# Changing an antibody Fv against an McjB domain protein

The target is the microcin J25-processing protein McjB C-terminal domain-containing protein from Thalassospira sp. HJ.

Target sequence: MLEAAFRLVVTWLIITGLPYSRIVPRHGACRSAAEGVERDLSVRLMAEQQLTVQEIRWAIDVAVQHLPINTLCLHQAMVGQRMLRWRKIPSVLFYGLKRDCPVSEFETHAWLVAGQCPVTGYPQAARFDAFASFW

Starting Fv, with heavy and light chains each numbered sequentially: VH: DVKLVESGGGLVKLGGSLKLSCAASGFTISSYRMSWVRQTPEKRLELVAVIPLKGSDTYYPDTVKGRFTISRDNAQNTLYLQMSSLKSEDTALYYCARYTYSGGAYMAYWGQGTTLTVSS VL: DVVMTQTPLSLPVSLGDQASISCRSSQSVYESYRLQYFHWYLQKPGQSPKLLIYKASSRASGVPDRFSGSGSGTDFTLKISRVEAEDLGVYFCSQIESYSTTFGGGTKLEIK

Predicted structure:
Amino acid sequence: MLEAAFRLVVTWLIITGLPYSRIVPRHGACRSAAEGVERDLSVRLMAEQQLTVQEIRWAIDVAVQHLPINTLCLHQAMVGQRMLRWRKIPSVLFYGLKRDCPVSEFETHAWLVAGQCPVTGYPQAARFDAFASFW
Amino acid sequence: DVKLVESGGGLVKLGGSLKLSCAASGFTISSYRMSWVRQTPEKRLELVAVIPLKGSDTYYPDTVKGRFTISRDNAQNTLYLQMSSLKSEDTALYYCARYTYSGGAYMAYWGQGTTLTVSS
Amino acid sequence: DVVMTQTPLSLPVSLGDQASISCRSSQSVYESYRLQYFHWYLQKPGQSPKLLIYKASSRASGVPDRFSGSGSGTDFTLKISRVEAEDLGVYFCSQIESYSTTFGGGTKLEIK
């Protein structure tokens, strides 16, 4: 919990102070949605890793509820991926567009997956079509 | 246009071997997850082999593991299923399928299928 | 391993009727994740299966709006608001997990 709260604040401060073009590529090479799906499908988590993923998901959820800042789905996904990466657990961050969206109302969403386990950005991810992935 | 055309089916004796082919057009076979799915005489669908993007492991359910091998030839853009030690339960219509991705994966393209009959 | 249970196995209807097909998954590891990998296929007589609904509720290209999919958790439903002759065939649900795809047993939609 405390780690998630700290990382969310740091990430929020970094993103607030940086141009958009520098934020998007920070979490690895930009890859296609197909590459991201295949990356995630190739991952098999051991039981203890699955528990760790659940703990990280819970810690981020709790930190978001108790922090006095508004965090974006991208902030949460980036923090989750960093926490998992530090623990050597593979994850894929997806970025997508809302399905059937009028041109004037483009809506985007970021979500995080680890070995077919949702980490951040769910359940909203189901309404979006991924166009990029980071891992 | 994406097309998948299976061939190589036929009548085979128990314990025999057969190799199925799936010619792909309209896409590069090495860029997509591909699978073989069979349909039994009872019309049930069963996955029998998956080949993901290159560099990843193939997958087989226990019912065929050790007897079936999925492969692809990127130069000929063709998917294969090598089957051996055939059993009567392997009698089915065999489909080749390509996955499509949109935040997940699903089999959007299927061939017409090729029939395998295993006789006693 | 995941088991997909479809009901009913056979669904006789009159043209113009509403039809409803259910599918239940035996495993619920992460409820919201499964929606992304839950799909419906239609196999018309003499044809290969074709994608009908993907991600539980999104219609595939060319699928009429009389088809709708819904569900959450382990329970998923496909509805046809007004059955037409071209809708006859066998409906399969499916779910992907890791390296595998599991299909339901099928529901045959047929004329009374």

Nothing here is measured experimentally: all structures and binding effects are computational predictions.

Step 1. Heavy Tyr101 changes to Gln and light Tyr33 to Arg. This variant's affinity is estimated to be far lower than that of the starting design, which remains the reference. Heavy Tyr101 lies against the target's helical Ala34, Val37 and Glu38, hydrogen bonding to the glutamate. Light Tyr33 hydrogen bonds to target Asp40 and touches Val113, Gln116 and Pro118. The variant cannot be placed reliably, so its contacts are unknown, but flexible polar side chains may be poor substitutes for these rings.

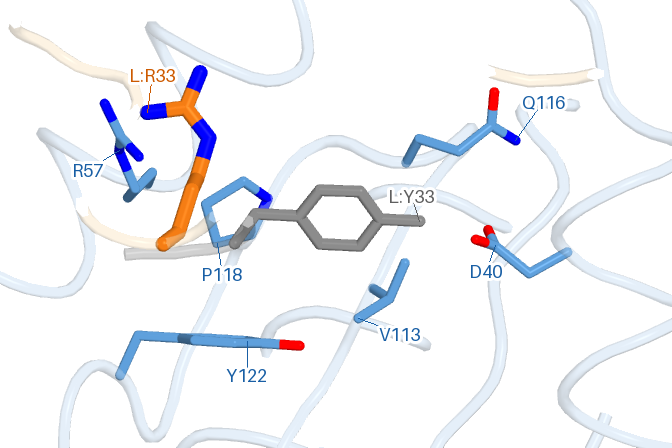
Light Tyr33 (gray) to Arg (orange), laid onto the earlier pose, with target Asp40, Val113, Gln116 and Pro118 in blue. Only one of the repeated predictions is pictured each time, with dashes for its possible hydrogen bonds; the text follows the consensus of the predictions, so the two can differ.

Step 2. Light Tyr99 to Arg is predicted to improve binding, and the variant becomes the reference. Both side chains rest against target Arg44, but the arginine gives up a hydrogen bond to the backbone of target Ser42 and brings two positive charges together. Light Tyr30 also loses packing. These contacts do not explain the gain.

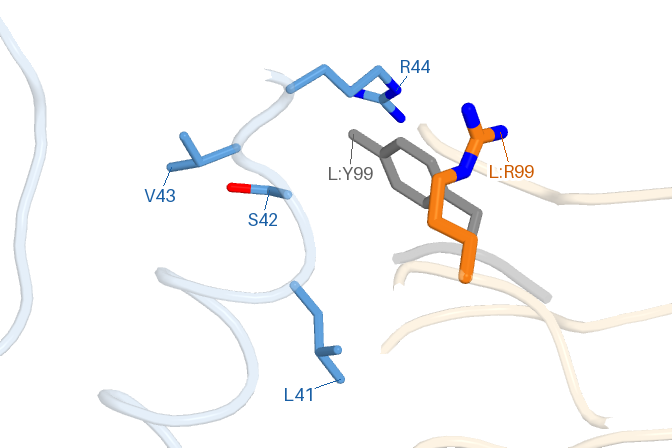
Light Tyr99 to Arg beside target Leu41, Ser42, Val43 and Arg44.

Step 3. Carrying heavy Gly103 to Leu and light Leu35 to Tyr, the binder is impaired in predicted binding, so the reference stays. The new heavy leucine reaches target Asp129. Light Tyr35 meets target Ala126, but lacks Leu35's backbone hydrogen bond to Gln116 and its packing against Gln116, Pro118 and Tyr122. Heavy Ser102 also loses its hydrogen bond to target Asp129. The added bulk may unsettle either loop.

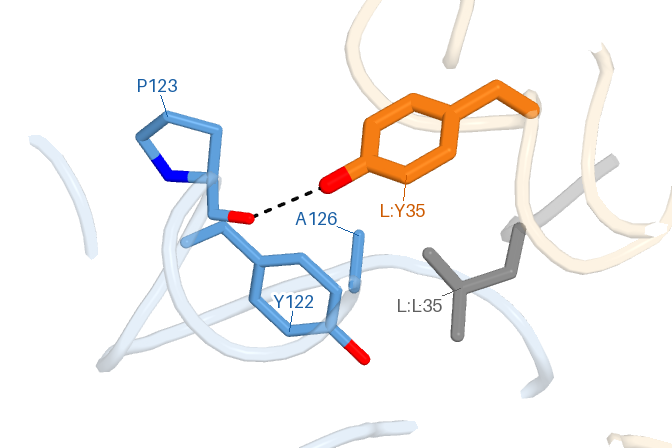
Light Leu35 to Tyr near target Tyr122, Pro123 and Ala126, with the old binder laid onto the new pose.

Step 4. With light Tyr33 to Val and light Ser98 to Pro, estimated affinity is higher than the reference's, and both changes are kept. The binder shifts on the target. Tyr33 by now touches only target Gln54, whereas valine settles against Gln116, Pro118 and Tyr122, whose rings plausibly suit a compact nonpolar partner. Pro98 gives up serine's hydrogen bond to target Gln116 and only grazes the surface. Heavy Ser102 trades its hydrogen bond to target Asp129 for packing there and a backbone hydrogen bond with Ala130.

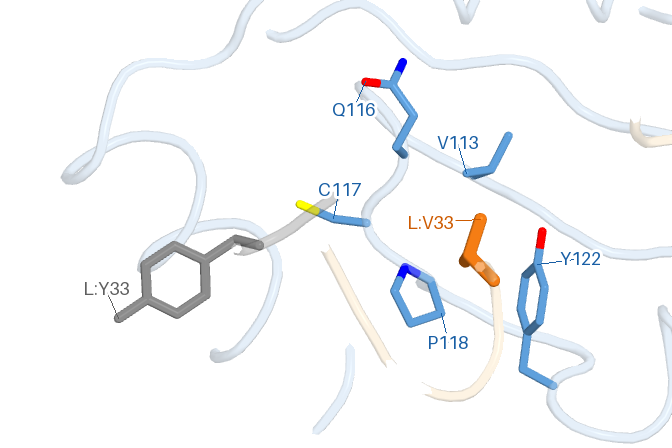
Light Tyr33 to Val near target Gln116, Pro118 and Tyr122, with the old binder laid onto the new pose.

Step 5. Heavy Leu53 to Phe, together with light Ser32 to Tyr, weakens modelled binding, and neither is kept. Phenylalanine adds target Glu35 to leucine's contacts with Ala34 and Glu38, while tyrosine adds target Pro123 to serine's contact with Tyr122. The larger rings touch more of the target, so the contacts leave the loss unexplained.

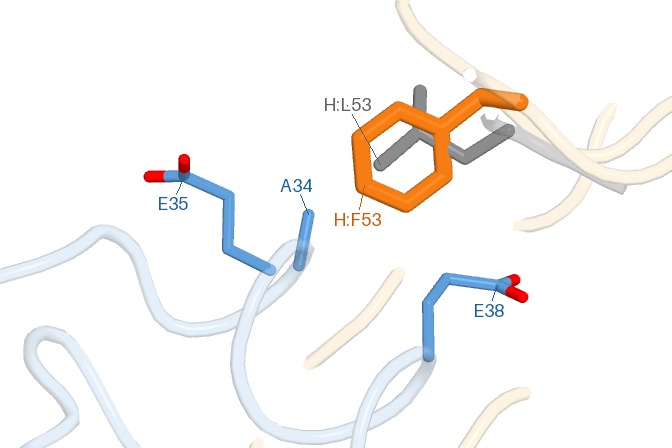
Heavy Leu53 to Phe beside target Ala34, Glu35 and Glu38.

Step 6. Carrying heavy Pro52 to Leu and heavy Tyr101 to Asn, the binder is predicted to be greatly impaired, and the reference stands. Leu52 presses against target Glu38, which proline hardly reaches. The short Asn101 keeps target Ala34 but loses Val37 and Glu38, and heavy Arg33 loses its salt bridge to Glu38. A weaker hold on this glutamate is a likely cause, though either change could be responsible.

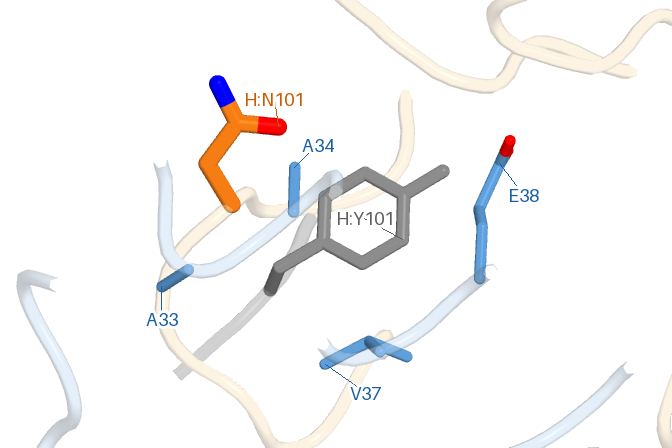
Heavy Tyr101 to Asn beside target Ala34, Val37 and Glu38.

Step 7. The variant with light Tyr30 to Asn and light Ile96 to Val has a higher estimated affinity and becomes the reference. Tyr30 hydrogen bonds to target Gln50 and touches Gln116 and Cys117, while the smaller asparagine sits against Pro118. Light position 96 makes no lasting target contact either way, but nearby light Pro98 now meets target Leu41. Smaller side chains may let these loops sit closer.

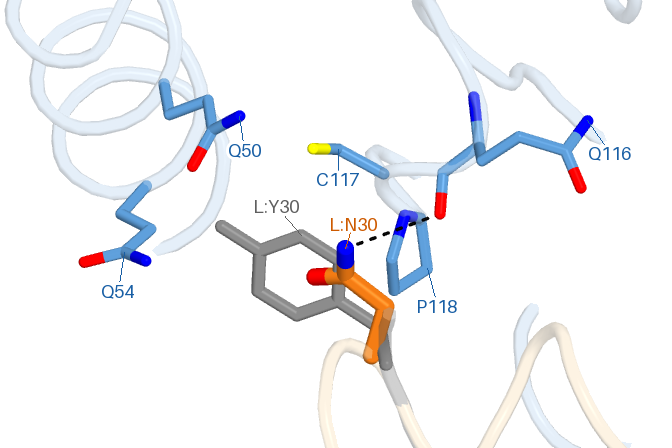
Light Tyr30 to Asn with target Gln50, Gln116, Cys117 and Pro118.

Step 8. Heavy Ala105 to Lys, light Asn30 to Leu and light Tyr37 to Leu together weaken predicted binding sharply and are dropped. In the reference, Ala105 skims target Val37, Asn30 touches target Pro118, and Tyr37 covers target Val37 and Leu41. No dependable bound structure emerges for the variant. Putting a charge near that nonpolar patch while removing its aromatic cover could be costly.

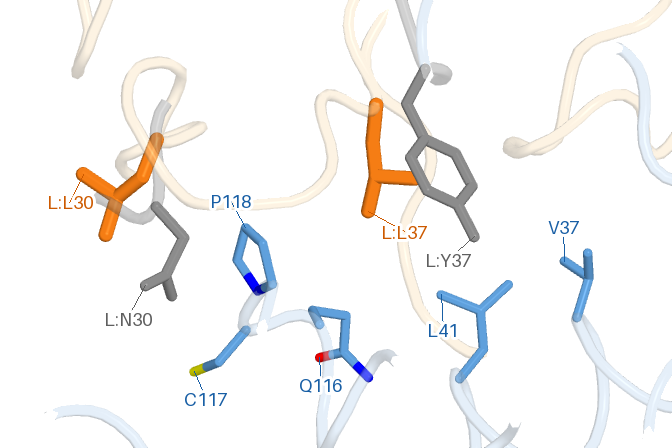
Light Asn30 to Leu and light Tyr37 to Leu with target Val37, Leu41 and Pro118.

Step 9. Carrying light Asn30 to Phe and light Lys55 to Leu, the binder falls far below the reference in computed binding, so neither change stays. Phe30 leaves target Pro118 and only brushes Gln50 and Gln54. Leucine cannot reproduce lysine's salt bridge to target Asp129 or its hydrogen bond to the Phe128 backbone. Heavy Ser102 also loses its backbone bond with target Ala130. Losing these polar anchors probably contributes.

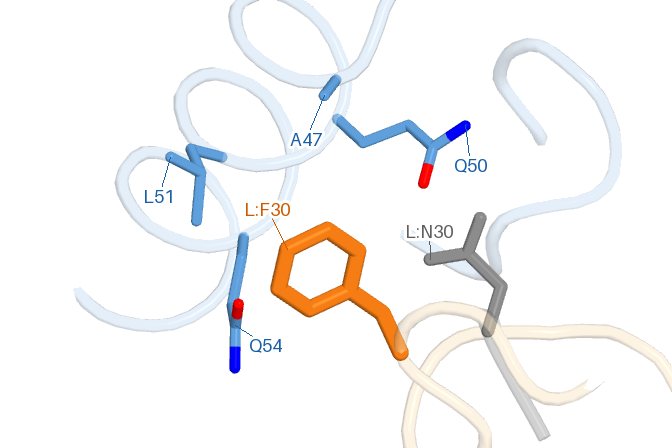
Light Asn30 to Phe near target Gln50 and Gln54, with the old binder laid onto the new pose.

Step 10. For light Pro98 to Ser, affinity is estimated to be lower than the reference's, so proline stays. Serine makes a backbone hydrogen bond to target Gln116 but loses the packing against Leu41. This lone reversal isolates proline's benefit in the current design, which may come from its nonpolar ring or from stiffening the loop.

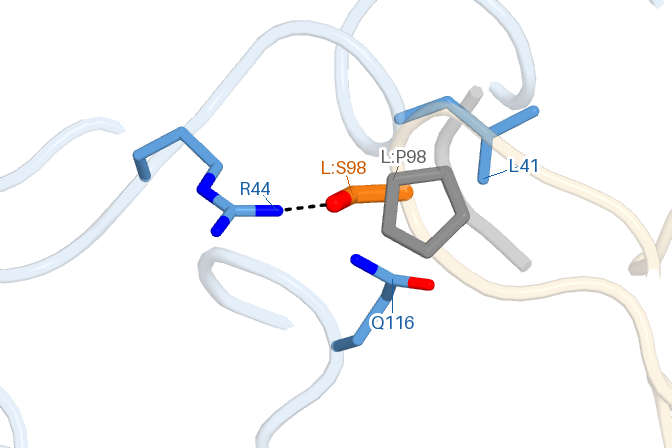
Light Pro98 to Ser with target Leu41, Arg44 and Gln116.

Step 11. In the light chain, Asn30 to Tyr, Gln36 to Trp and Tyr37 to Lys are predicted to weaken binding greatly, and the reference holds. Tyr30 hydrogen bonds to target Gln54 instead of touching Pro118. Trp36 replaces a hydrogen bond to target Tyr122 with packing against Trp111 and Tyr122. Lys37 leaves target Val37 and Leu41 for Gln116, and light Pro98 loses Leu41 too. Uncovering that patch may outweigh the new contacts.

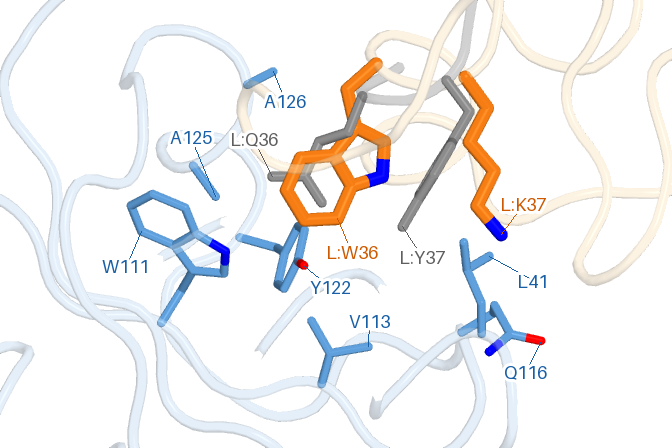
Light Gln36 to Trp and light Tyr37 to Lys with target Leu41, Trp111, Gln116 and Tyr122.

Step 12. Carrying light Arg99 to Ser, the binder is essentially unchanged in predicted binding, and the reference keeps arginine. Serine removes the positive charge beside target Arg44 and hydrogen bonds to it instead. That looks favorable, so the contacts do not explain the flat result.

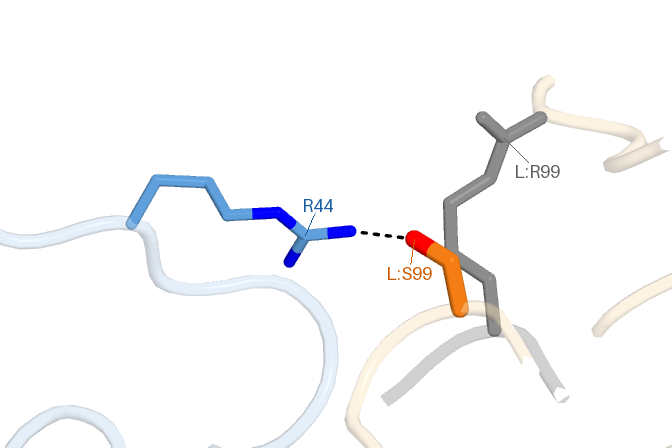
Light Arg99 to Ser beside target Arg44.

Step 13. With light Val33 to Leu, light Ser58 to Tyr and light Glu97 to Trp, estimated affinity is lower, and the reference stays. Leu33 keeps valine's contacts and adds target Cys117. Tyr58 still lies against target Arg99 but lacks serine's hydrogen bond. Trp97, like the glutamate, scarcely reaches target Leu41, and neighboring light Pro98 loses its contact there. Either lost interaction could account for the decline.

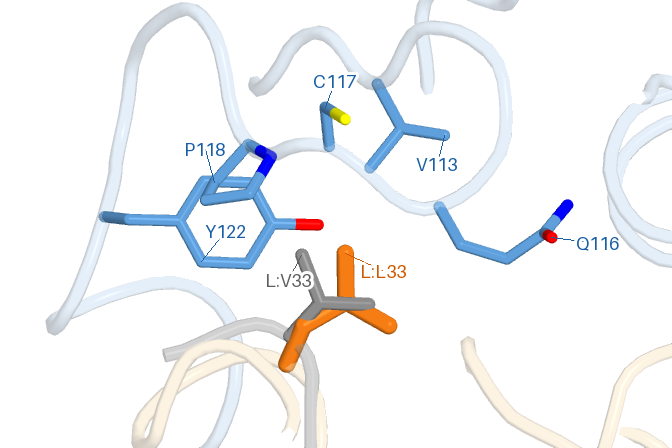
Light Val33 to Leu with target Val113, Gln116, Cys117, Pro118 and Tyr122.

Step 14. Light Tyr37 to Leu, paired with light Phe38 to Tyr, severely weakens modelled binding, and both are dropped. Leu37 loses the contacts with target Val37 and Leu41, and light position 38 has no consistent target contact with either ring. Heavy Ser102 loses its backbone bond with target Ala130. Every replacement of light Tyr37 so far accompanies a large predicted loss, which suggests that its ring matters, though it is never changed alone.

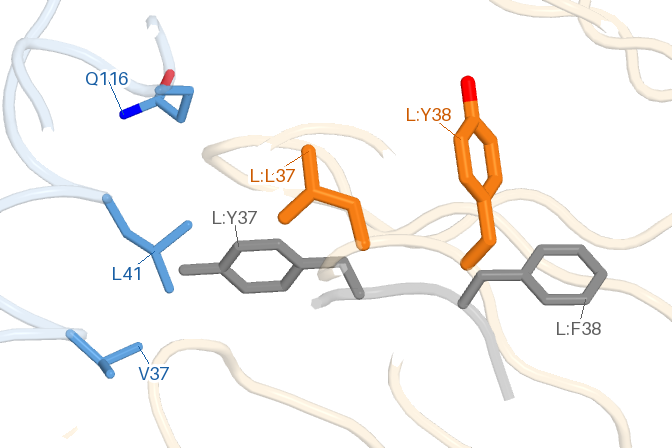
Light Tyr37 to Leu and light Phe38 to Tyr with target Val37, Leu41 and Gln116.

Step 15. Carrying heavy Thr100 to Asn, light Val29 to Leu and light Arg99 to Ser, the binder is improved in predicted binding and becomes the reference. Leu29 reaches target Gln116, which valine does not, and light Pro98 gains that contact too. Ser99 hydrogen bonds to target Arg44, while light Tyr37 loses target Val37 but keeps Leu41. Heavy position 100 has no persistent target contact before or after. Since Ser99 alone makes little difference in step 12, the gain probably involves one or both of the other changes.

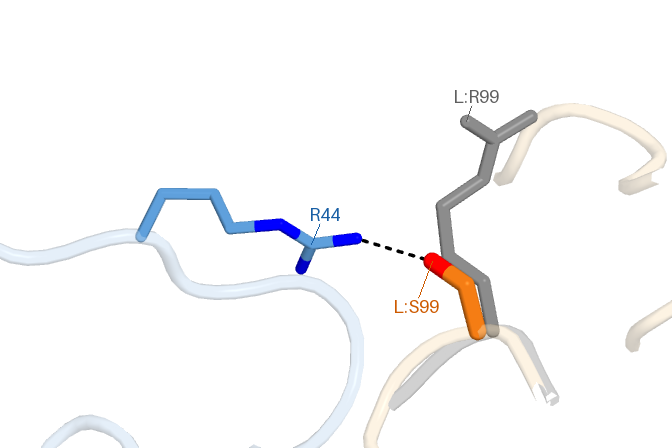
Light Arg99 to Ser in this variant, beside target Arg44.

The design from step 15 is the best overall, with a confidently modelled interface and far better predicted binding than the start. It carries heavy Thr100 to Asn and, in the light chain, Val29 to Leu, Tyr30 to Asn, Tyr33 to Val, Ile96 to Val, Ser98 to Pro and Tyr99 to Ser.

Final sequence: VH: DVKLVESGGGLVKLGGSLKLSCAASGFTISSYRMSWVRQTPEKRLELVAVIPLKGSDTYYPDTVKGRFTISRDNAQNTLYLQMSSLKSEDTALYYCARYNYSGGAYMAYWGQGTTLTVSS VL: DVVMTQTPLSLPVSLGDQASISCRSSQSLNESVRLQYFHWYLQKPGQSPKLLIYKASSRASGVPDRFSGSGSGTDFTLKISRVEAEDLGVYFCSQVEPSSTTFGGGTKLEIK

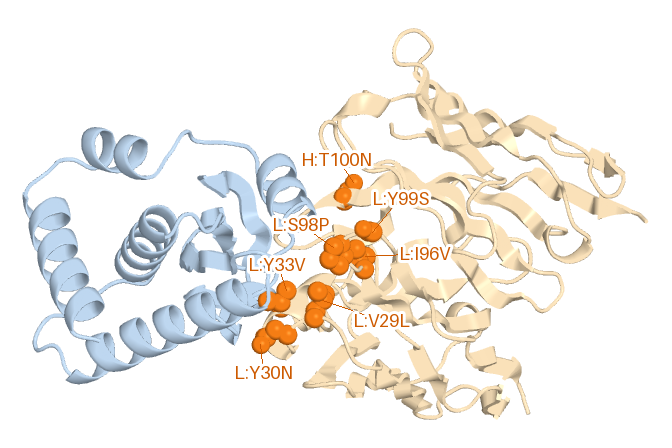
The final complex, with the target pale blue, the binder pale orange and side chains that differ from the start as orange spheres.

On the target's helix, the predictions favor a positive charge at heavy Arg33 and a hydrogen-bonding ring at heavy Tyr101 for Glu38, with the rings of light Tyr37 and Pro98 covering Leu41. Along target Phe128 to Ala130, they favor light Lys55's charge and heavy Ser102's backbone hydrogen bond. Around target Gln116, Pro118 and Tyr122, they favor modestly sized light-chain residues: nonpolar Leu29 and Val33, and polar Asn30 and Gln36. A small hydrogen-bonding serine at light position 58 appears to suit target Arg99, while light position 99 accepts Ser or Arg.

The predictions argue against replacing heavy Tyr101, light Tyr37 or light Lys55, and against adding aromatic bulk simply to touch more surface. Most of this is inferred from combined changes, as only light positions 98 and 99 are tested alone.